Researcher: The site on phosphonoacetate hydrolase mixes lysines and acidic residues with glycine-containing loops, so an antibody has to accommodate both charges as well as bare backbone.

The target sequence is: MPTVPACPQCGLENTYVDGAMWICADCGFEWSAGDAAADTTVVRDSNGNVLQAGDTVTVIKDLKVKGSSIPLKQGTVIRNIRLVEDDAEHIEGNSEKIKGLVLKTCFLRKA

The starting Fv is: VH: QVQLKESGPGLVAPSQSLSITCTVSGFSLTDYDVHWVRQPPGKGLEWLGVIDHDGDTYYNSALMSRLSINRDNSKSQVFLKLNSLQTDDTAIYYCARDIGNGSWSLAYWGQGTLVTVSA VL: DIQMTQSPASLSASVGETVTITCRASENVKAYLAWYQHKQGKSPQLLVYNVFYLAEGVPSRFSGSGSGTQFSLKINSLQPEDFGSYYCQHDKNNVITFGGGTKLEIK

Here is the predicted structure of the unmutated complex.
Amino acid sequence: MPTVPACPQCGLENTYVDGAMWICADCGFEWSAGDAAADTTVVRDSNGNVLQAGDTVTVIKDLKVKGSSIPLKQGTVIRNIRLVEDDAEHIEGNSEKIKGLVLKTCFLRKA
Amino acid sequence: QVQLKESGPGLVAPSQSLSITCTVSGFSLTDYDVHWVRQPPGKGLEWLGVIDHDGDTYYNSALMSRLSINRDNSKSQVFLKLNSLQTDDTAIYYCARDIGNGSWSLAYWGQGTLVTVSA
Amino acid sequence: DIQMTQSPASLSASVGETVTITCRASENVKAYLAWYQHKQGKSPQLLVYNVFYLAEGVPSRFSGSGSGTQFSLKINSLQPEDFGSYYCQHDKNNVITFGGGTKLEIK
Repeated sequence: MPTVPACPQCGLENTYVDGAMWICADCGFEWSAGDAAADTTVVRDSNGNVLQAGDTVTVIKDLKVKGSSIPLKQGTVIRNIRLVEDDAEHIEGNSEKIKGLVLKTCFLRKA
Repeated sequence: QVQLKESGPGLVAPSQSLSITCTVSGFSLTDYDVHWVRQPPGKGLEWLGVIDHDGDTYYNSALMSRLSINRDNSKSQVFLKLNSLQTDDTAIYYCARDIGNGSWSLAYWGQGTLVTVSA
Repeated sequence: DIQMTQSPASLSASVGETVTITCRASENVKAYLAWYQHKQGKSPQLLVYNVFYLAEGVPSRFSGSGSGTQFSLKINSLQPEDFGSYYCQHDKNNVITFGGGTKLEIK
């Protein structure tokens, strides 16, 4: 049974090898076969629910984001999340107004 | 519209101090962080430091003994001071604002001001 | 201290070619990586932020990829206006470090 690794960035399994690198066809993430094989981190929301790439989450309290004093308000919906390589404590996703937010999972709840 | 504009002395003698003013518009200095970056002739970009929205400063460790960043929120101005100038401090100096999304990705730049340090 | 190593330092290519510039960090910088273009006589321009996202007004022929310690900027179908210098940048630990730059020249 052939197995392909899930993309460490987005969690999707549409991945292929090009030379010494794995490539995700969905998000374009590239990683070394050796490095990616060691990074099987499980990411969980504030309630312990498993988070996967593509999930939708909500922010459970007002959050300060680096570079700005303007808070990300409680209840903000974050869509199409991606997992951060080698980091079970953060995800990356988009709100309605802000792309590429990197947020701690302890402040998020799976929708 | 977010805008930043640097104003500096042009020509400065060695051992003197450099002062550059960044005047901003379209945002409040209490809402976003402002960075200083320079490029010496024929060389790459060099980050100098930042004053964040809370007024805290962080500096390039190689320059921090000579460098200070201050601001005046009511005038929408950020100030760079670099002491004990040497000729290799000749560069184009830029101020820039971050994108405000959880990283210091510098989305808005001033036009830059050339400072020449020469006897 | 996190070091950023760009390669190649210099690259010659023809209009219409696809080029890839790489950036390696000495430690995991996670998703905190940006790419800039800097042309002579102009201010630096943010191209890509948070590894993947194109800044406003940046053509879709630019794309970013990578994670952790290895990152790439790809320019498809190179145009005359794409010649210039390119820099990667991290901001981990409240320090910005730029890569050494890649000068992209017309062949």

Modeller: All structures and binding effects here are predicted from modelled interfaces, not measured. Numbering runs sequentially along each chain. HC and LC mark the antibody's heavy and light chains; unlabelled residues are the target's.

Researcher: The first round is HC Ile99Pro + HC Gly102Gln. HC Ile99 has no steady contact, while HC Gly102 hydrogen-bonds to Lys66, backbone to backbone. Does this raise, lower or preserve binding?

Modeller: It lowers predicted binding, and no reliable pose emerges. Adding proline and removing glycine both restrict the backbone, which may distort CDR-H3.

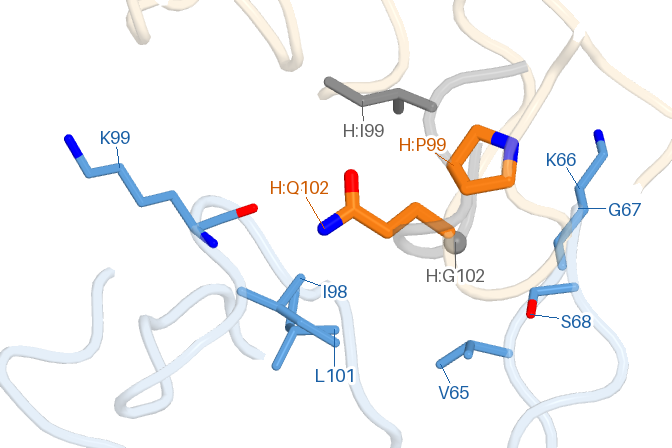
HC Ile99Pro + HC Gly102Gln near Lys66 and Lys99, overlaid on the earlier pose, with old side chains gray, new ones orange and target residues blue. Each close-up shows one of several predicted models, with close polar atoms joined by dashes; a bond that most other predictions lack is treated as absent in the text.

Researcher: Next is HC Asp31Thr + HC Asp33Glu + HC Ser103Leu. HC Asp31 hydrogen-bonds to Ser68 and Ser69 and lies against Ile70, HC Asp33 rests on Gly67, and HC Ser103 grazes Lys66. Is binding increased, decreased or unchanged?

Modeller: Decreased, by prediction, with the placement uncertain. The longer glutamate may fit poorly against Gly67, though any of the three could be responsible.

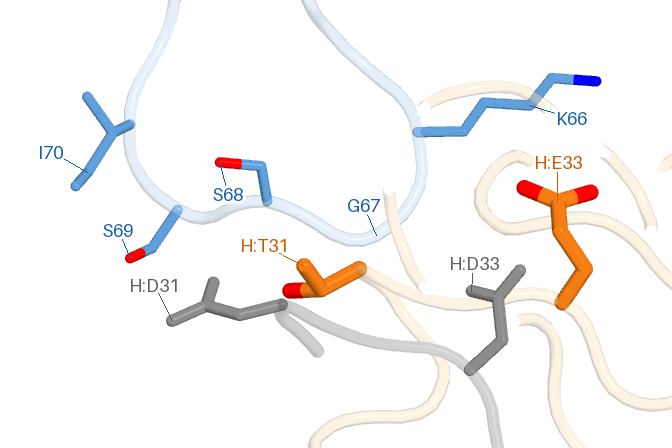
HC Asp31Thr and HC Asp33Glu beside Gly67, Ser68 and Ser69.

Researcher: Take HC Asp31Asn + HC Asp98Glu + LC Tyr53Asp. HC Asp31 holds the two serines, HC Asp98 touches Gly67, and LC Tyr53 meets Lys99 and Gly100 and hydrogen-bonds to Glu92. Is binding left intact?

Modeller: No, predicted binding is impaired, and the pose is doubtful. Trading a ring for a carboxylate near Glu92 plausibly costs packing and adds repulsion.

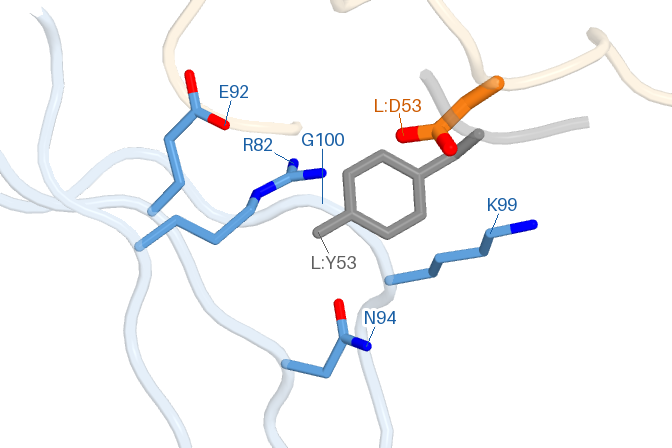
LC Tyr53Asp near Arg82, Glu92 and Lys99.

Researcher: In HC His53Asp + LC Asp91Asn, the histidine lies against Lys64, Ser68 and Ser69, and LC Asp91 makes a salt bridge and a backbone hydrogen bond with Lys66. Does the complex strengthen or weaken?

Modeller: It is predicted to weaken, with no dependable pose. Neutral asparagine cannot form the salt bridge, and aspartate offers less packing surface than histidine; either could matter.

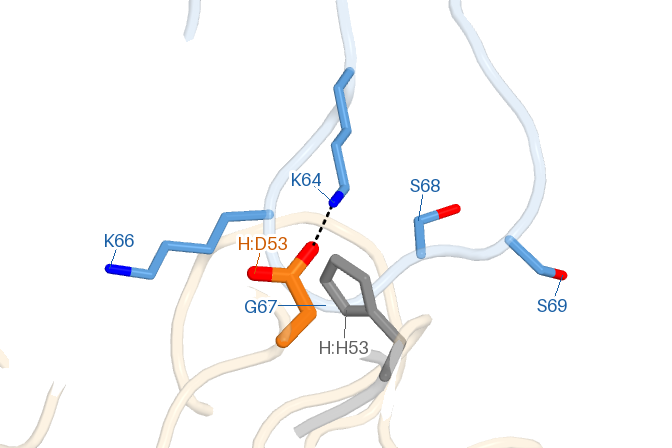
HC His53Asp beside Lys64, Ser68 and Ser69.

Researcher: HC Asp33Ser + HC Gly100Glu changes a contact with Gly67 and a glycine that brushes the target from Val65 to Ser68. Is it affinity-enhancing, affinity-reducing or neutral?

Modeller: Affinity-reducing in the prediction, and the geometry is unresolved. Glutamate may be awkward so near the target's backbone, or serine may support Gly67 less well.

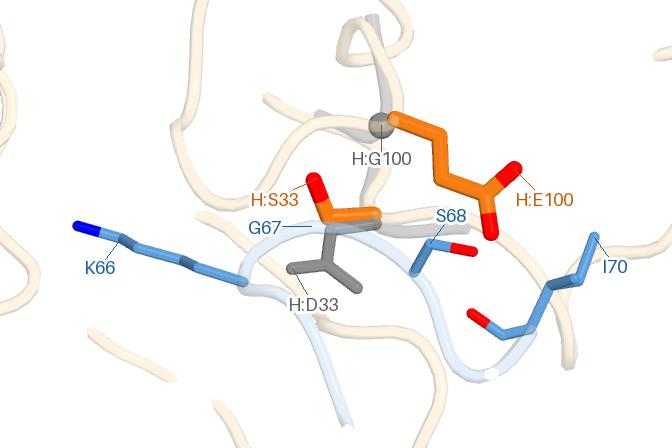
HC Asp33Ser + HC Gly100Glu near Gly67 and Ser68, overlaid on the earlier pose.

Researcher: Consider HC Asp54Asn + HC Gly100Leu + LC Lys30Tyr. HC Asp54 pairs with Lys64, HC Gly100 skims that same loop, and LC Lys30 touches Val84 and pairs with Asp87. Does the antibody hold on differently?

Modeller: Yes, it is expected to lose hold, and its position is unclear. Giving up the charges behind two salt bridges could explain that, whatever leucine does.

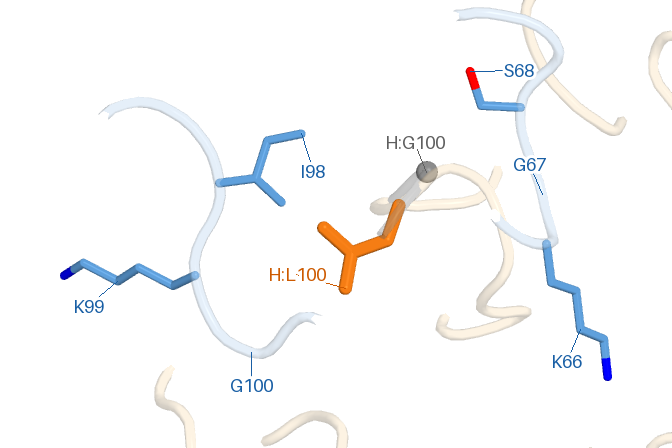
HC Gly100Leu near Lys66, Gly67 and Ile98, overlaid on the earlier pose.

Researcher: What does HC Gly100Tyr + LC Tyr49Glu do to binding? The glycine only brushes the target, and LC Tyr49 leans on Lys99.

Modeller: It lowers it in the model, leaving no trustworthy pose. Glutamate might pair with Lys99, but it gives up a ring that can cover the lysine's hydrocarbon stem. The bulky new tyrosine may also disturb CDR-H3.

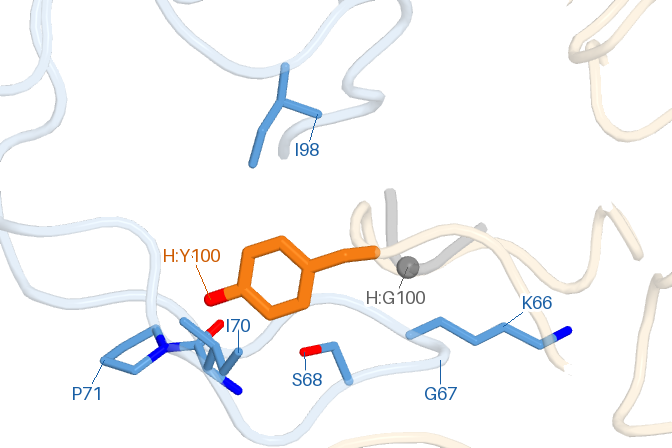
HC Gly100Tyr near Gly67, Ile70 and Ile98, overlaid on the earlier pose.

Researcher: HC Ser103Asn + LC Asp91Glu alters two neighbours of Lys66, one grazing it and one salt-bridged and hydrogen-bonded to it. How do you classify the effect?

Modeller: Predicted binding is greatly increased, and this replaces the starting design as the incumbent. LC Glu91 keeps the salt bridge without the backbone hydrogen bond, while HC Asn103 just brushes Lys66 and Val102. Elsewhere, HC Asn101 settles against Gly100 and Leu101, LC Tyr32 hydrogen-bonds to Asp87, and HC Asp54 loses its bridge to Lys64. Glutamate's extra reach may let the interface reseat, but the two substitutions cannot be separated.

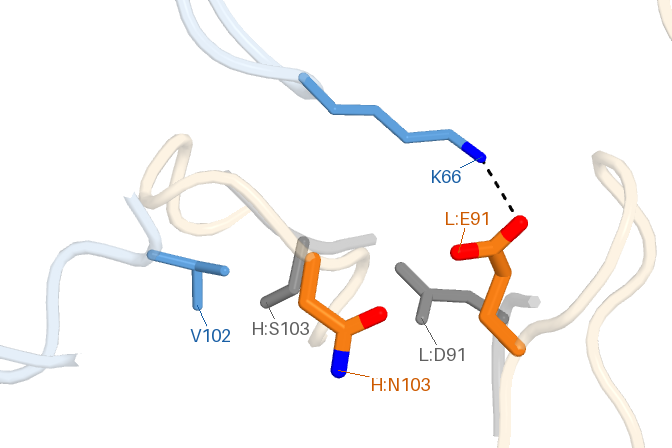
HC Ser103Asn + LC Asp91Glu with Lys66 and Val102.

Researcher: Now LC Tyr32Ile + LC Glu91Tyr. LC Tyr32 touches Val84 and Val102 and bonds to Asp87; LC Glu91 pairs with Lys66. Does binding stay intact?

Modeller: No, it is severely impaired in the prediction, with no credible pose. Removing the countercharge to Lys66 is a likely cause.

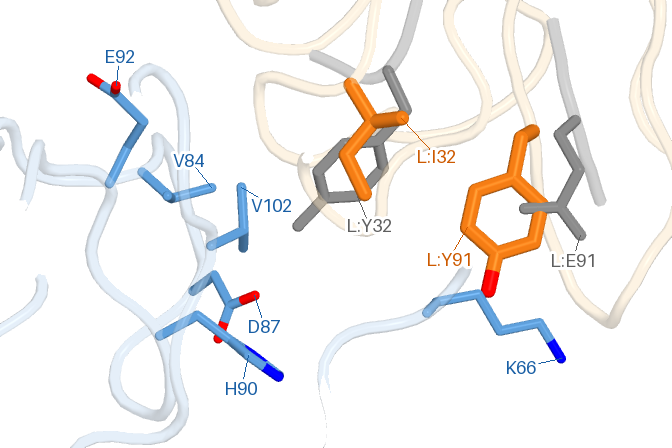
LC Tyr32Ile + LC Glu91Tyr near Lys66, Val84 and Asp87.

Researcher: In HC Asp33Tyr + LC Tyr53Phe, the aspartate rests on Gly67 and now shares a backbone hydrogen bond with it, while LC Tyr53 meets Arg82, Lys99 and Gly100. Is the complex stronger or weaker?

Modeller: Much weaker, as modelled, and the docking is uncertain. A ring crowding Gly67 seems a likelier cause than the lost hydroxyl, though that is an inference.

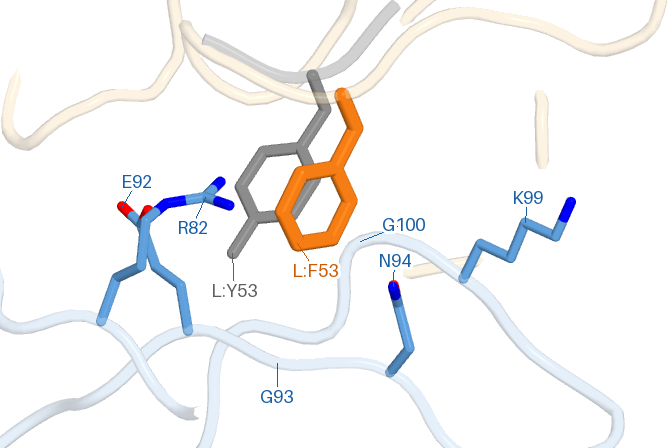
LC Tyr53Phe near Arg82, Glu92 and Lys99.

Researcher: Next comes HC His53Tyr + LC Tyr32Ala + LC Leu54Lys. The histidine touches Ser68 and Ser69, LC Tyr32 contacts Val84, Val102 and Asp87, and the leucine has no steady partner. What happens to affinity?

Modeller: The variant is predicted to be affinity-enhancing and becomes the incumbent. HC Tyr53 covers Gly67 as well as both serines, while LC Ala32 and LC Lys54 make no lasting contact. LC Asn50 gains a hydrogen bond to Glu92, and HC Asn101 slips off Gly100. The broader ring may suit this stretch of small residues, and LC Tyr32 appears dispensable here.

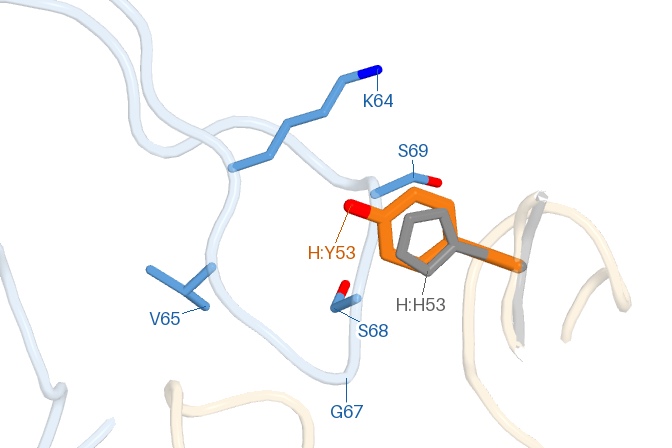
HC His53Tyr beside Gly67, Ser68 and Ser69, with the old binder overlaid on the new pose.

Researcher: HC Tyr53Arg + LC Ala31Val replaces that ring over Gly67 and the serines, along with an alanine touching Val84. Does the hold change?

Modeller: Yes, the predicted hold falls sharply, and no pose is convincing. Arginine may pack less well and brings positive charge near Lys64; the branched valine could contribute too.

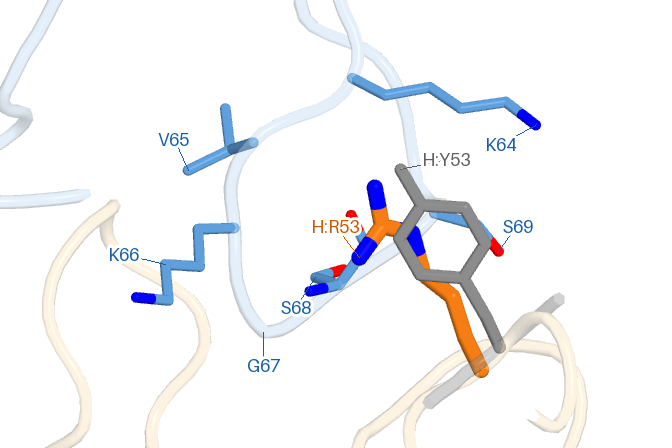
HC Tyr53Arg near Lys64, Gly67 and Ser69.

Researcher: With LC Ala31Asn + LC Tyr49Phe, the alanine touches Val84, and the tyrosine lies on Lys99 and now hydrogen-bonds to its backbone. Is binding raised, lowered or preserved?

Modeller: Raised, according to the model, making this the incumbent. LC Asn31 keeps the Val84 contact and adds packing and a hydrogen bond with Glu92. LC Phe49 stays on Lys99 without the hydrogen bond, and HC Asn101 returns to Gly100. The amide probably suits the acidic neighbour, while the ring alone seems enough for Lys99.

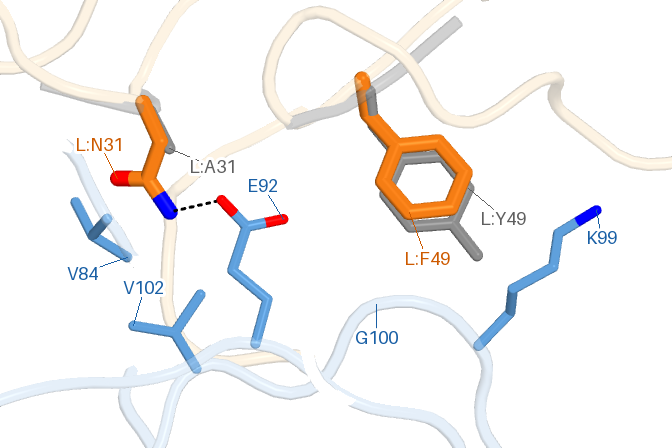
LC Ala31Asn + LC Tyr49Phe with Val84, Glu92 and Lys99.

Researcher: Take HC Asp31Val + HC Gly100Leu. HC Asp31 bonds to Ser68 and Ser69 through its backbone and touches Ile70; the glycine skims Val65 to Ser68. Is binding increased, decreased or unchanged?

Modeller: Greatly decreased, by prediction. Yet HC Val31 keeps those contacts, HC Leu100 packs against Val65, Ile70 and Ile98, and LC Asn31 and LC Asn50 gain hydrogen bonds to the backbone of Gly100 and Lys99, respectively. However, HC Tyr53 leaves Gly67, and HC Asn101 loses its packing and hydrogen bond with Gly100. Leucine can evidently be accommodated, but perhaps only by displacing better contacts.

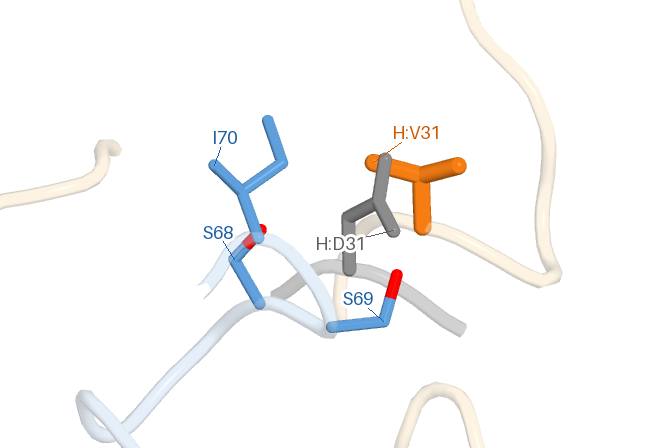
HC Asp31Val beside Ser68, Ser69 and Ile70.

Researcher: HC Asp33Phe + HC Gly100Leu changes the aspartate held against Gly67 and that same lightly touching glycine. Is binding left intact?

Modeller: No, the model has it badly impaired and cannot settle on a pose. Two larger side chains beside one target loop may be too much.

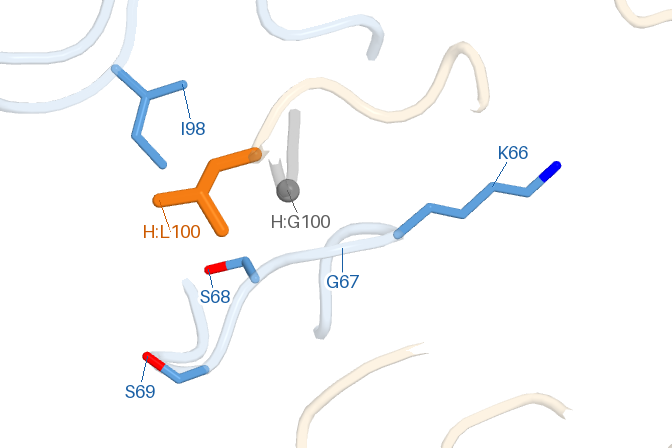
HC Gly100Leu near Lys66, Gly67 and Ile98.

Researcher: In HC Asn103Ser + LC Phe49Asn, HC Asn103 grazes Lys66 and Val102, and the phenylalanine covers Lys99. Does the complex strengthen or weaken?

Modeller: It weakens greatly in the prediction, with the arrangement in doubt. Losing the ring on Lys99 is a plausible cause, so this does not establish that HC Asn103 matters.

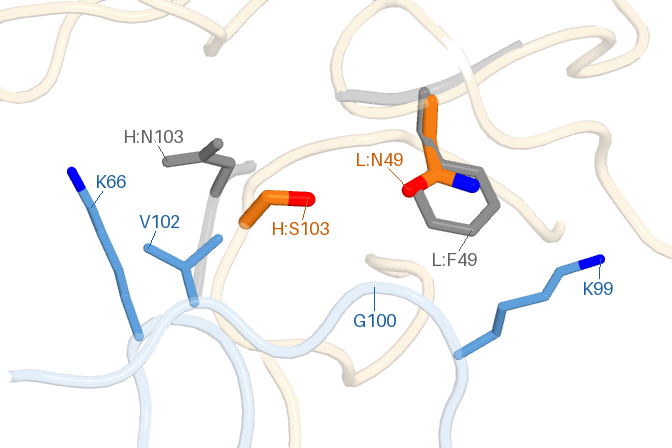
HC Asn103Ser + LC Phe49Asn near Lys66 and Lys99, overlaid on the earlier pose.

Researcher: Consider HC Tyr32Phe + LC Phe49Asn + LC Glu91Asp. The old residues meet Ser68 and Ile70, Lys99, and Lys66, respectively. How does affinity respond?

Modeller: The variant is predicted to be strongly affinity-reducing. HC Phe32 keeps its contacts, and LC Asp91 retains the salt bridge and restores the backbone hydrogen bond, but LC Asn49 only grazes Lys99 and Gly100. The Val84 contact passes from LC Asn31 to LC Lys30. The missing ring and the shorter acid are both suspects.

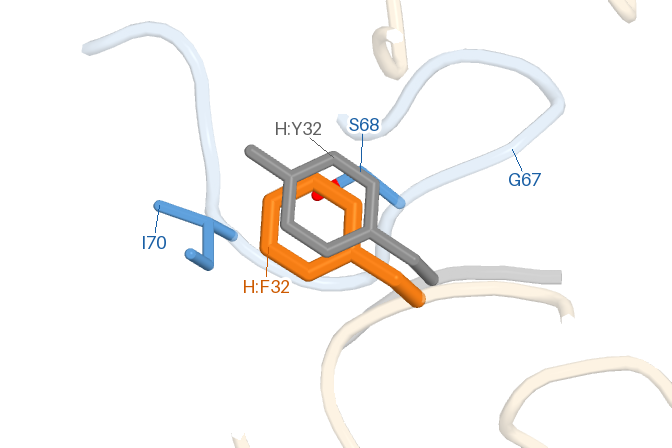
HC Tyr32Phe beside Gly67, Ser68 and Ile70.

Researcher: HC Trp104Asp + LC Glu91Tyr replaces a tryptophan lying against Lys66 and the glutamate paired with it. Does the antibody hold on any differently?

Modeller: Yes, it is expected to lose much of its hold, with no reliable pose. Exchanging the places of ring and acid apparently fails to recreate the lysine's surroundings.

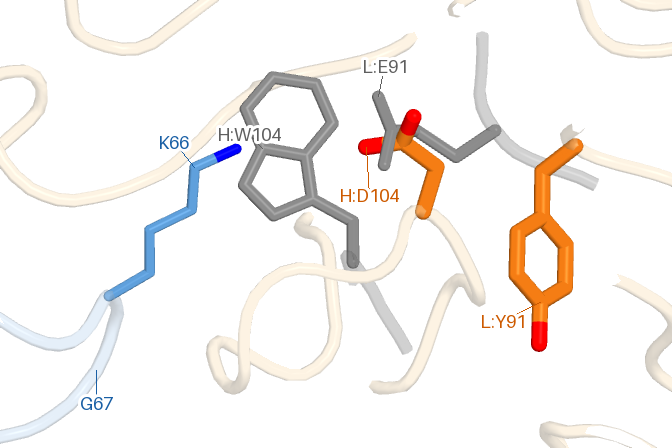
HC Trp104Asp + LC Glu91Tyr near Lys66 and Gly67.

Researcher: Which design is best overall?

Modeller: The incumbent carrying HC His53Tyr + HC Ser103Asn + LC Ala31Asn + LC Tyr32Ala + LC Tyr49Phe + LC Leu54Lys + LC Asp91Glu. Its predicted binding is far better than the starting design's, and its interface is modelled with confidence.

Its sequence is: VH: QVQLKESGPGLVAPSQSLSITCTVSGFSLTDYDVHWVRQPPGKGLEWLGVIDYDGDTYYNSALMSRLSINRDNSKSQVFLKLNSLQTDDTAIYYCARDIGNGNWSLAYWGQGTLVTVSA VL: DIQMTQSPASLSASVGETVTITCRASENVKNALAWYQHKQGKSPQLLVFNVFYKAEGVPSRFSGSGSGTQFSLKINSLQPEDFGSYYCQHEKNNVITFGGGTKLEIK

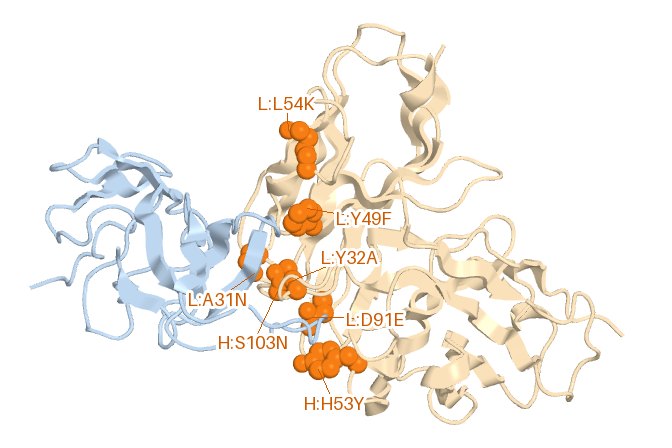
The final complex, with the target pale blue, the binder pale orange and side chains that differ from the start as orange spheres.

Researcher: What does this target want from a binder?

Modeller: Substitutions always come in groups here, so individual preferences are inferences. The predictions favor enclosing Lys66 with an acid at LC 91, preferably glutamate, the ring of HC Trp104 and the backbone of HC Gly102. The stretch from Gly67 to Ser69 takes backbone hydrogen bonds from HC Thr30, HC Asp31 and HC Asp33, with tyrosine at HC 53 covering it.

They also favor aromatic rings at LC 49, against Lys99, and LC 53, against Arg82, Glu92 and Gly100. The acidic patch suits a positive charge and hydrogen-bond donors: LC Lys30 for Asp87, LC Asn31 for Glu92 and LC Ser67 for Glu85. HC Asn101 bonds to the backbone of Gly100 and Val102.

They argue against giving HC 100 a side chain, replacing HC Asp33, putting a charge at HC 53, removing the acid at LC 91 or trading the LC 49 ring for a polar group.